Client: A tyrosine sits just past the end of the first helix of my target, a phosphoribosyltransferase domain-containing protein from Clostridia. What should a minibinder place around it?

The target is: MGRLTETILDAIYPPNLACAICGSEAHTDIHGLCAECAALIQPAGIIGGSGFIDDIYCAVHYTEHIAAAVHNYKYNDARYLCRFFASLIELPKDWQIDAVQPMPLHPNKLKKRGYNQSALIARELCKKYGLMLDESLAVRIKDTKSQRELDRSQRAENMKNAFSASGSVKNKRILIIDDVFTTGATMNECAKALKVKGAAYIYAASACMAGGDSAQ

The starting binder is: SRSRRERRRRVFQLYYELREELRDFLDAVIRYVRERSDEEEFDRFIRRLFRSLLRIRDRRIRESGGRLSIRDLREEFRDLVRAVSFLFREWLRR

Here is the predicted structure of the unmutated complex.
């Protein structure tokens, strides 16, 4: 995508019609927030590594105001909010990223929702930073339906291999993108699969950081 | 009210979908022309393109006061696509 294309596009279809949180059509900032909503943003930052993830960054805390936008993004077909969430993410300057993997969405949720929230955010980030988007580096294994038919022992064994990673990740630094970070359990399993295939470093970034149950 | 907020979200969703479609179309056309034009020819194409698209936008603003509806968005988008297509086809015939 070229800068000239964006210049022409922004003149025809301005990128921010209204505040991403409250919907006010007043003047918005570079993130698409009115002054009042911008004042309520609580920056988060670098959290540090956990498990198989070498470093984690979250842009903002999951406040009541952000939760409304996240709800619309996930459940009310407000896919356009991907640009708002991506704008909040300011990747640490010292991160050296070879490819970006959006957190794979569970097949049932993808079918019901019709889009992967993390993929839309990752797409915007890749445009912003000139990064390579690759949705094929890790995939959710499709045996999840058959797991309901398995006994307890078989289910435990299958959960150990919930993700499959491509050998193309060998020696690469991979950024995993999600919309909301909570405990990081699923993200850690994705990172584990990438590391098993030889990824050198796993970064993770999310738009929002939730403290426990509020994001669910 | 909830009903008004829902209709507004649908208009916004369409707006951003059409924005994304126009972006992809513009990028493909501009890239194709850039790769096959000298600097003068490319600049001439871009100036004509931009002027044509702005004329369509200005008509929408004049006629609706900047307010958006599903019907107006779809009509404007159709006109934008036609304008890009027309200029691209003219360029191909040169």
């Amino acid at each position: 995508m070229g800068r000239l294309t964006e210049t022409i596009l922004d003149a025809i279809y301005p990128p921010n019609l209204a505040c991403a949180i409250c919907g006010s059509e007043a003047h918005t900032d570079i993130h698409g927030l009115c002054a009042e909503c911008a004042a309520l943003i609580q920056p988060a930052g670098i959290i540090g590594g956990s498990g198989f993830i070498d470093d984690i960054y979250c842009a903002v805390h999951y406040t009541e105001h952000i939760a409304a936008a996240v709800h619309n993004y996930k459940y009310n077909d407000a896919r356009y909010l991907c640009r708002f969430f991506a704008s909040l993410i300011e990747l640490p300057k010292d991160w050296q990223i070879d490819a970006v993997q959006p957190m794979p969405l569970h097949p049932n949720k993808l079918k019901k929702r019709g889009y992967n929230q993390s993929a839309l955010i990752a797409r915007e980030l890749c445009k912003k930073y000139g990064l390579m988007l690759d949705e094929s580096l890790a995939v959710r294994i499709k045996d999840t339906k058959s797991q309901r038919e398995l006994d307890r022992s078989q289910r435990a064994e299958n959960m150990k291999n919930a993700f499959s990673a491509s050998g193309s990740v060998k020696n690469k630094r991979i950024l995993i993108i999600d919309d909301v970070f909570t405990t990081g359990a699923t993200m850690n399993e994705c990172a584990k699969a990438l590391k098993v295939k030889g990824a050198a470093y796993i970064y993770a970034a999310s738009a929002c950081m939730a403290g426990g149950d509020s994001a669910q | 009210s909830r009903s008004r907020r829902e209709r507004r979200r649908r208009v916004f969703q369409l707006y951003y979908e059409l924005r994304e479609e126009l972006r992809d179309f513009l990028d493909a056309v501009i890239r194709y022309v850039r790769e096959r034009s000298d600097e003068e020819e490319f600049d001439r194409f871009i100036r004509r393109l931009f002027r044509s698209l702005l004329r369509i936008r200005d008509r929408r603003i004049r006629e609706s006061g900047g307010r958006l509806s599903i019907r107006d968005l779809r009509e404007e988008f159709r006109d934008l696509v036609r304008a890009v297509s027309f200029l691209f086809r003219e360029w191909l015939r040169r």

Consultant: That is the target's Tyr13, between a hydrophobic helix face and a long loop. Every structure here is a model, and every effect on binding is computed from those models, not measured. Each variant is built on the incumbent, the best design so far, and compared with it.

Client: What does phenylalanine in place of the binder's Tyr16 do?

Consultant: It is predicted to diminish binding. The ring still lies against target Tyr80 and Arg83, but the hydrogen bonds to the target backbone at Pro15 and Leu17 vanish, so the hydroxyl probably matters.

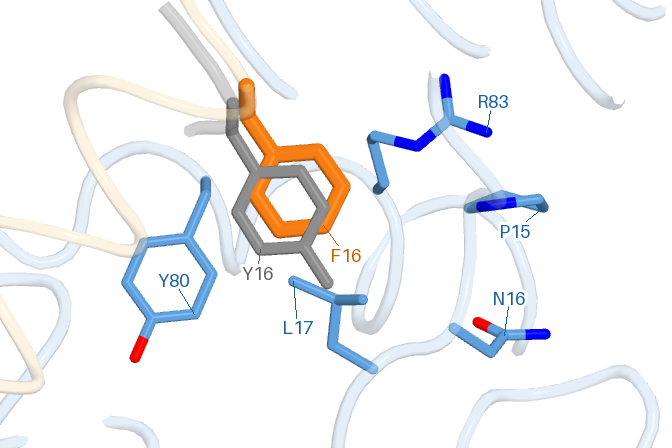
Phenylalanine (orange) in place of Tyr16 (gray), with target Pro15, Leu17, Tyr80 and Arg83 (blue). Only one of the repeated predictions is pictured each time, with dashes for its possible hydrogen bonds; the description keeps to bonds found in a majority of the models.

Client: And aspartate in place of Glu20, tryptophan in place of Phe42 and glycine in place of Arg57?

Consultant: Together they are predicted to be harmful. Asp20 swaps a salt bridge with target Lys127 for one with Arg83, and Trp42 still meets target Leu4. Gly57 loses hold of target Ala11 and Ile12 and may loosen its helix, though its share is not isolated.

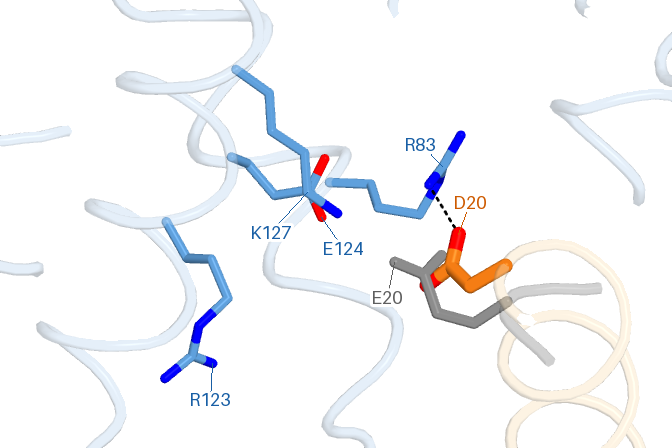
Aspartate in place of Glu20, with target Arg83, Glu124 and Lys127.

Client: Lysine in place of Arg19, arginine in place of Glu21 and glycine in place of Arg31?

Consultant: Predicted binding diminishes. Lys19 keeps the salt bridge to target Asp10 but loses target Glu6 and Pro15, perhaps because it lacks arginine's broad charged head. The other two positions hardly reach the target, but could affect the helix.

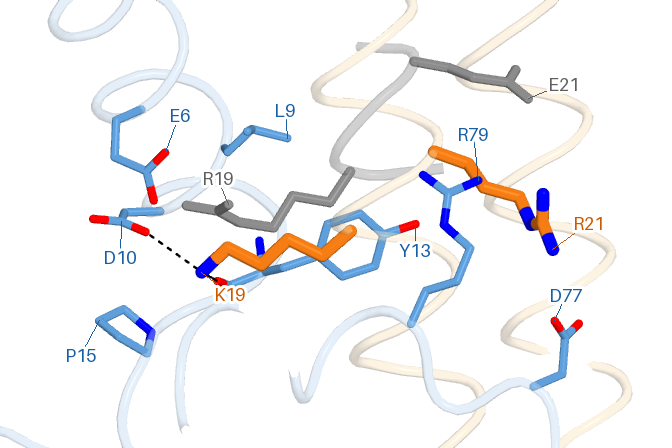
Lysine in place of Arg19 and arginine in place of Glu21, with target Glu6, Asp10 and Tyr13.

Client: What about phenylalanine in place of Ile30?

Consultant: That is predicted to be harmless, and the incumbent stays. The ring rests on target Met1, Leu4, Thr5 and Ile8, a patch isoleucine only grazes, without evident benefit.

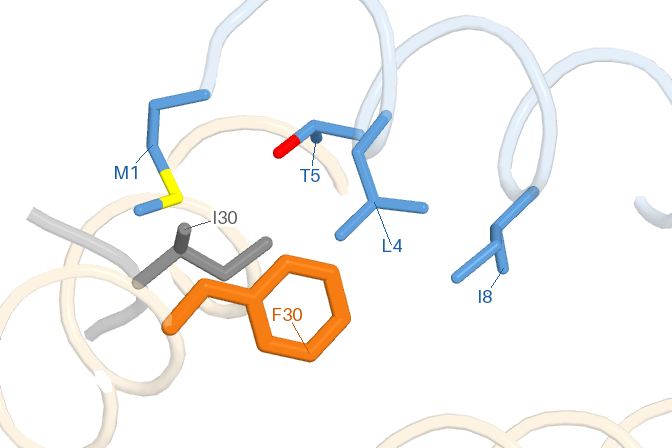
Phenylalanine in place of Ile30, with target Met1, Leu4, Thr5 and Ile8.

Client: Arginine in place of Gln13, methionine in place of Glu17 and leucine in place of Phe77?

Consultant: This variant is predicted to be very harmful. The binder's Gln13 hydrogen-bonds to the target backbone at Arg79 and Tyr80, whereas arginine bonds at Asn76. Binder Arg8 also loses its salt bridge to target Glu25. The other two sites make little contact, so position 13 is the likeliest cause.

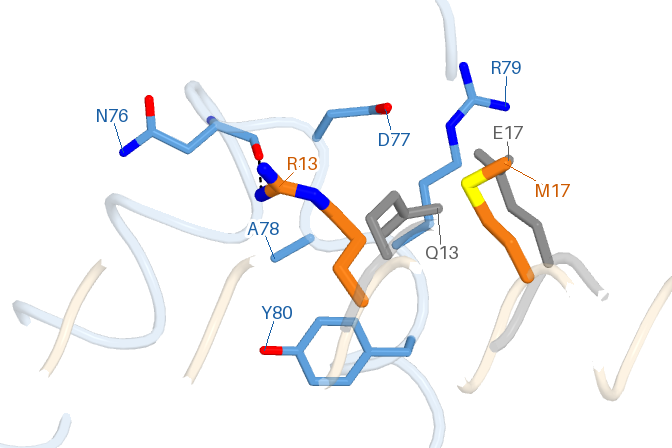
Arginine in place of Gln13 and methionine in place of Glu17, with target Asn76, Arg79 and Tyr80.

Client: Methionine in place of Glu20, with proline in place of Arg34?

Consultant: The pair is predicted to be harmless, but is not kept. Met20 gives up both attraction to target Lys127 and repulsion from target Glu124, which may cancel. Pro34 contacts target Met1.

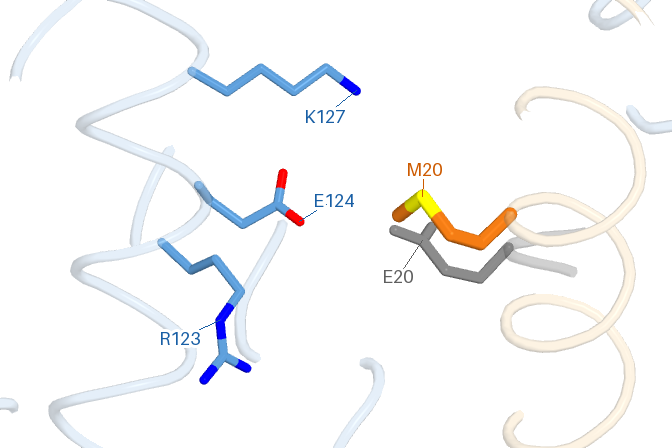
Methionine in place of Glu20, with target Glu124 and Lys127.

Client: Lysine in place of Arg9, with valine in place of Ile46?

Consultant: They are predicted to diminish binding. Lys9 still meets target Asn76, even adding a hydrogen bond to its backbone, and Val46 still meets target Leu4. The contacts do not explain the loss.

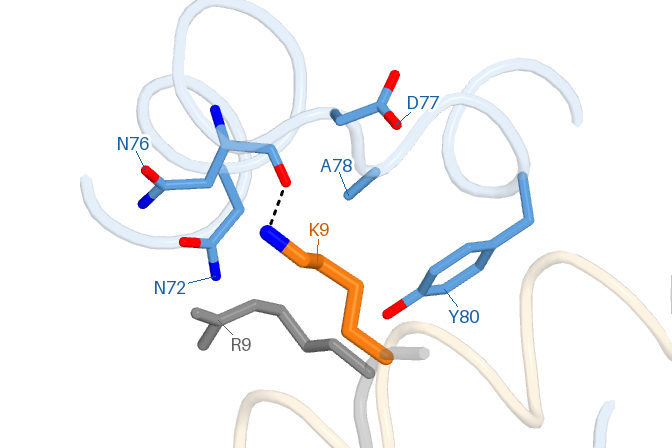
Lysine in place of Arg9, with target Asn72 and Asn76.

Client: Asparagine in place of Arg8, threonine in place of Glu20 and proline in place of Asp27?

Consultant: Predicted binding diminishes sharply. Position 8 lets go of target Gly23 and Glu25, position 20 of target Lys127, and position 27 loses its hydrogen bond to target Thr5. Proline may also distort the helix here, although it seems tolerated at 34.

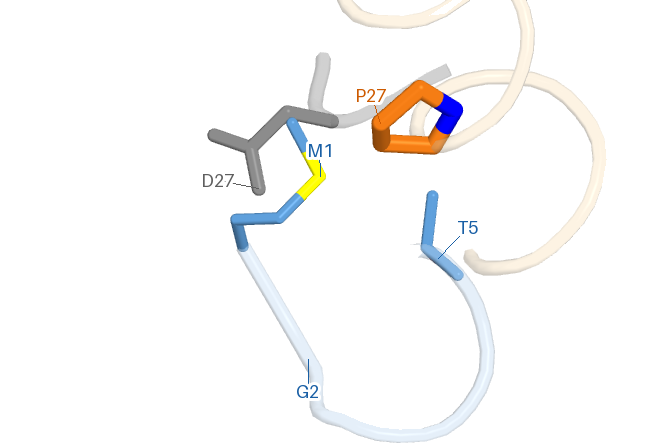
Proline in place of Asp27, with target Met1 and Thr5.

Client: How does leucine in place of Ile30 fare?

Consultant: It is predicted to be harmless. Leucine settles against target Met1 and Leu4 to no clear advantage, so the starting design remains the incumbent.

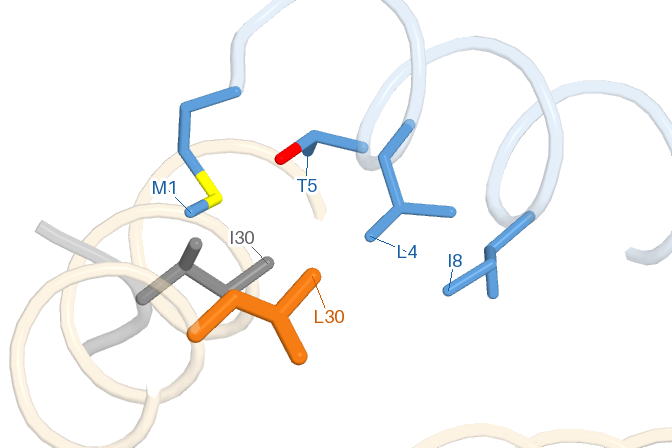
Leucine in place of Ile30, with target Met1 and Leu4.

Client: Leucine in place of Phe12, with alanine in place of Leu18?

Consultant: These are predicted to boost binding, and both carry forward. Leu12 keeps target Tyr80 but has less contact with Leu17 and Ala18 there, while the binder's new Ala18 only brushes target Tyr13. Binder Arg9 gains target Asn72, and binder Arg8 loses its polar contacts. Smaller side chains may let the helix seat differently, but the contacts offer no clear reason.

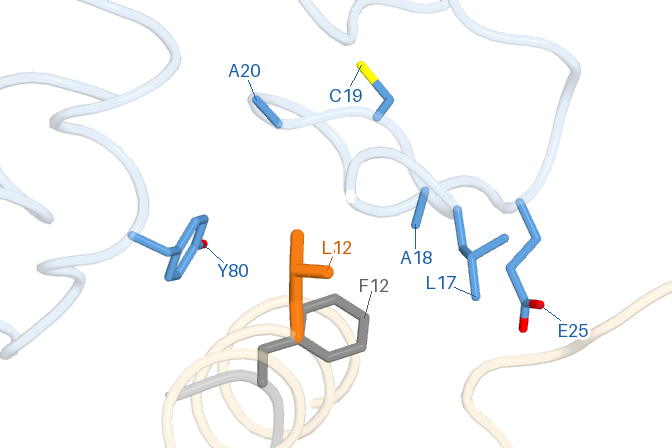
Leucine in place of Phe12, with target Leu17, Ala18 and Tyr80.

Client: And alanine in place of Phe50?

Consultant: It is predicted to be harmless, though not adopted. Contact with target Ile8 and Ala11 disappears, suggesting this ring is dispensable.

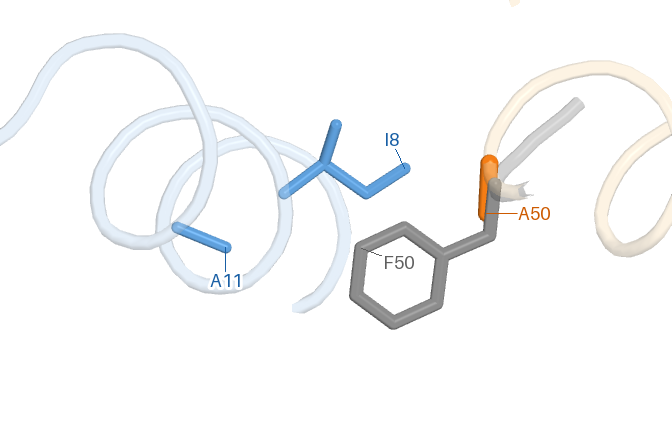
Alanine in place of Phe50, with target Ile8 and Ala11.

Client: Asparagine in place of Tyr15, phenylalanine in place of Ile30 and glutamine in place of Glu76?

Consultant: The combination is predicted to be helpful and becomes the incumbent. Asn15 preserves the contacts with target Tyr13, Pro14 and Leu17, Phe30 covers target Met1, Leu4 and Ile8, and Gln76 skims target Ile12 and Tyr13. Phe30 alone is neutral in the starting design, so the gain may depend on the other substitutions.

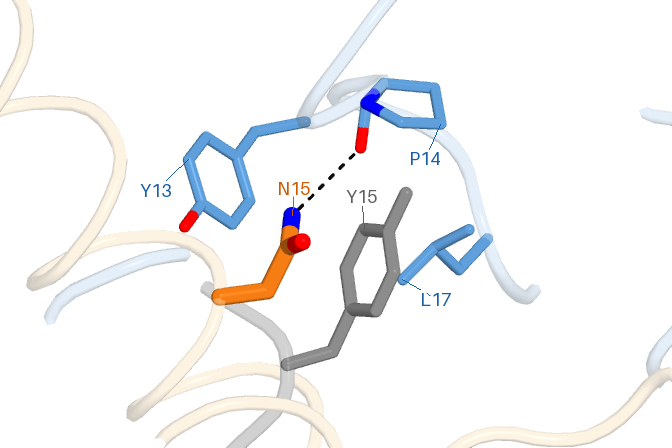
Asparagine in place of Tyr15, with target Tyr13, Pro14 and Leu17.

Client: Tyrosine in place of Leu12, with methionine in place of Arg67?

Consultant: Predicted binding hardly moves, and neither is kept. Tyr12 adds a hydrogen bond to target Glu25, perhaps only replacing one with water, and Met67 makes no lasting contact.

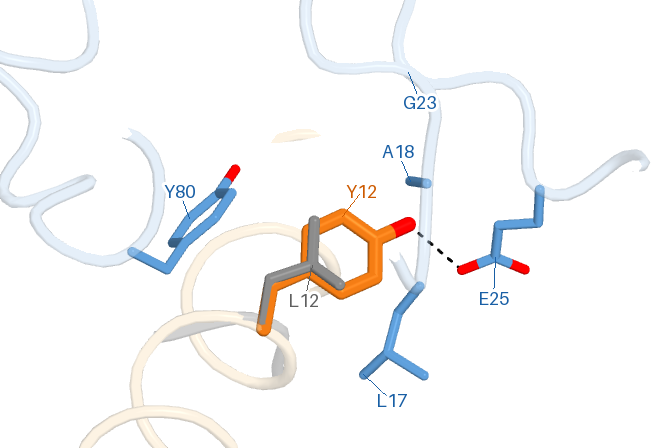
Tyrosine in place of Leu12, with target Leu17, Glu25 and Tyr80.

Client: What about asparagine in place of Asp27?

Consultant: It is predicted to be harmless, leaving the incumbent unchanged. The hydrogen bond to target Thr5 survives, so the charge appears unnecessary.

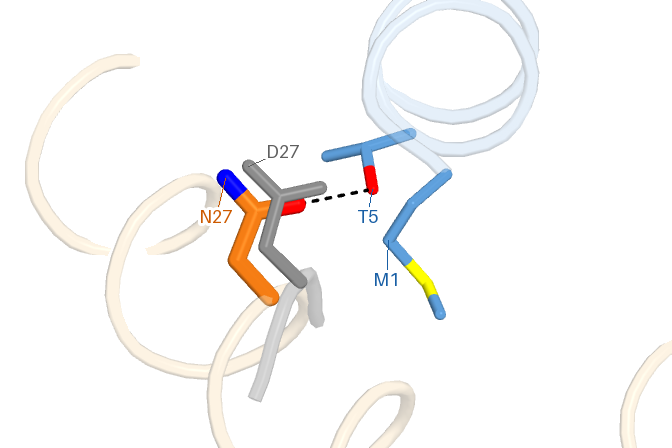
Asparagine in place of Asp27, with target Met1 and Thr5.

Client: Lysine in place of Arg34?

Consultant: The prediction is no real change, and arginine stays. Either long side chain can lie against target Met1.

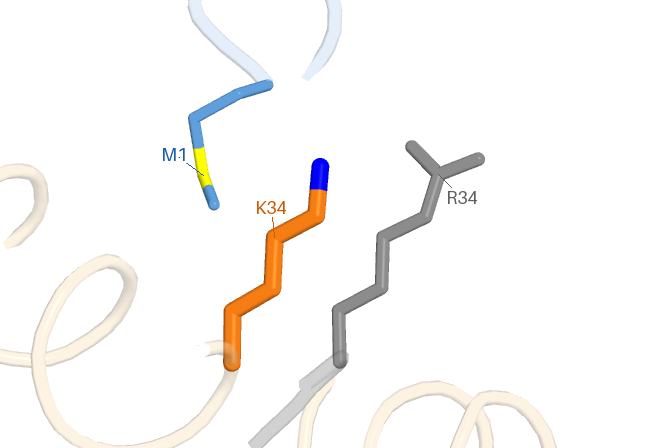
Lysine in place of Arg34, with target Met1.

Client: Tyrosine in place of Leu73?

Consultant: This is predicted to boost binding and joins the incumbent. From the binder's third helix, leucine scarcely reaches target Tyr13, whereas tyrosine lies against it, Pro14 and Leu17. The larger ring probably covers this hydrophobic loop better. Binder Asn15 also moves its hydrogen bond from target Pro14 to Tyr13.

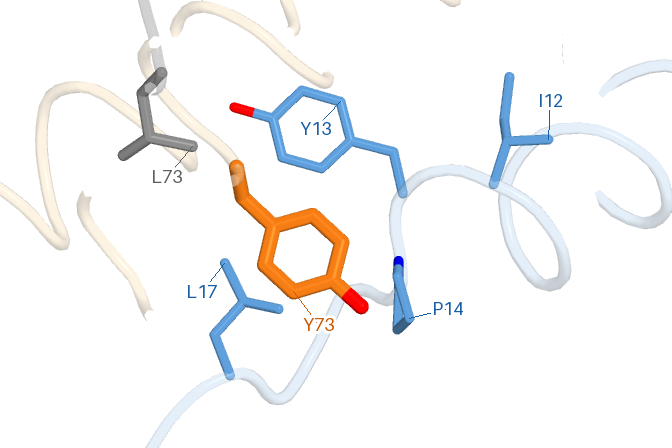
Tyrosine in place of Leu73, the old binder overlaid on the new pose, with target Tyr13, Pro14 and Leu17.

Client: Histidine in place of Leu12, with isoleucine in place of Leu80?

Consultant: They are predicted to be harmful. His12 trades target Ala18 for Asn16 and Leu17, while Ile80 shifts from target Ile12 to Tyr13. Histidine may be too polar there, or the branched isoleucine may fit less well.

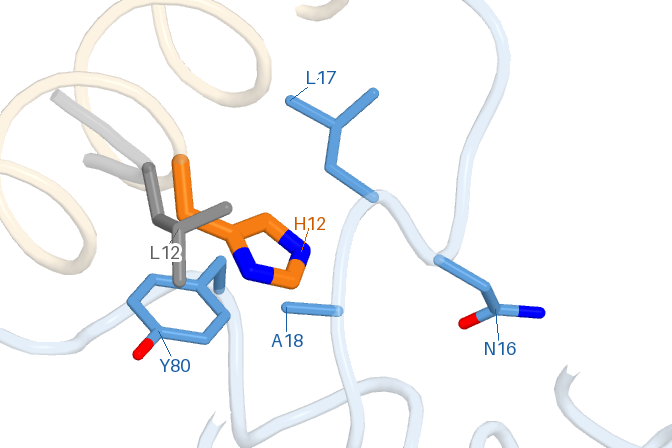
Histidine in place of Leu12, with target Asn16, Leu17, Ala18 and Tyr80.

Client: Which design comes out best overall?

Consultant: The one carrying Leu12, Asn15, Ala18, Phe30, Tyr73 and Gln76. It is predicted to bind far better than the start, with a confidently modelled interface.

Its sequence is: SRSRRERRRRVLQLNYEAREELRDFLDAVFRYVRERSDEEEFDRFIRRLFRSLLRIRDRRIRESGGRLSIRDYREQFRDLVRAVSFLFREWLRR

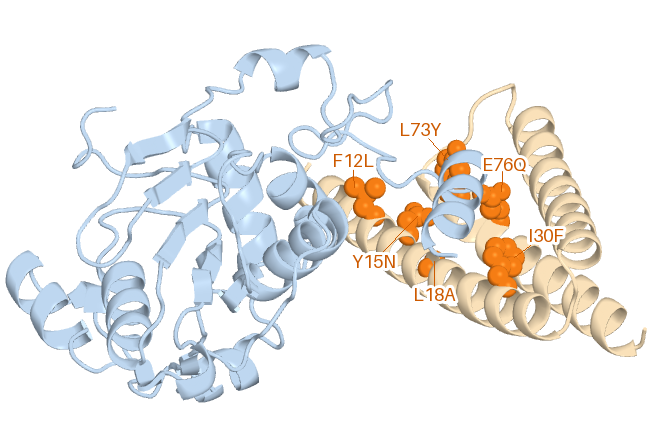
The final complex, with the target pale blue, the binder pale orange and the substituted side chains as orange spheres.

Client: So what does this target want from a binder?

Consultant: The predictions favor surrounding the target's Tyr13, Pro14 and Leu17, with an aromatic ring at binder position 73 as the one gain traced to a single substitution. On the binder's first helix they favor tyrosine over phenylalanine at 16. Judging from combined substitutions, they also favor glutamine at 13 for the target backbone at Arg79 and Tyr80, and arginine at 19 for target Glu6 and Asp10. Compact residues suit binder positions 15 and 18, and either leucine or tyrosine serves at 12.

Hydrophobic side chains cover the target's first helix, but size seems flexible at binder positions 30 and 50, and charge optional at 20, 27 and 34. The predictions argue against arginine at 13, lysine at 19, proline at 27, glycine at 57 and histidine at 12, although each appears only alongside other substitutions.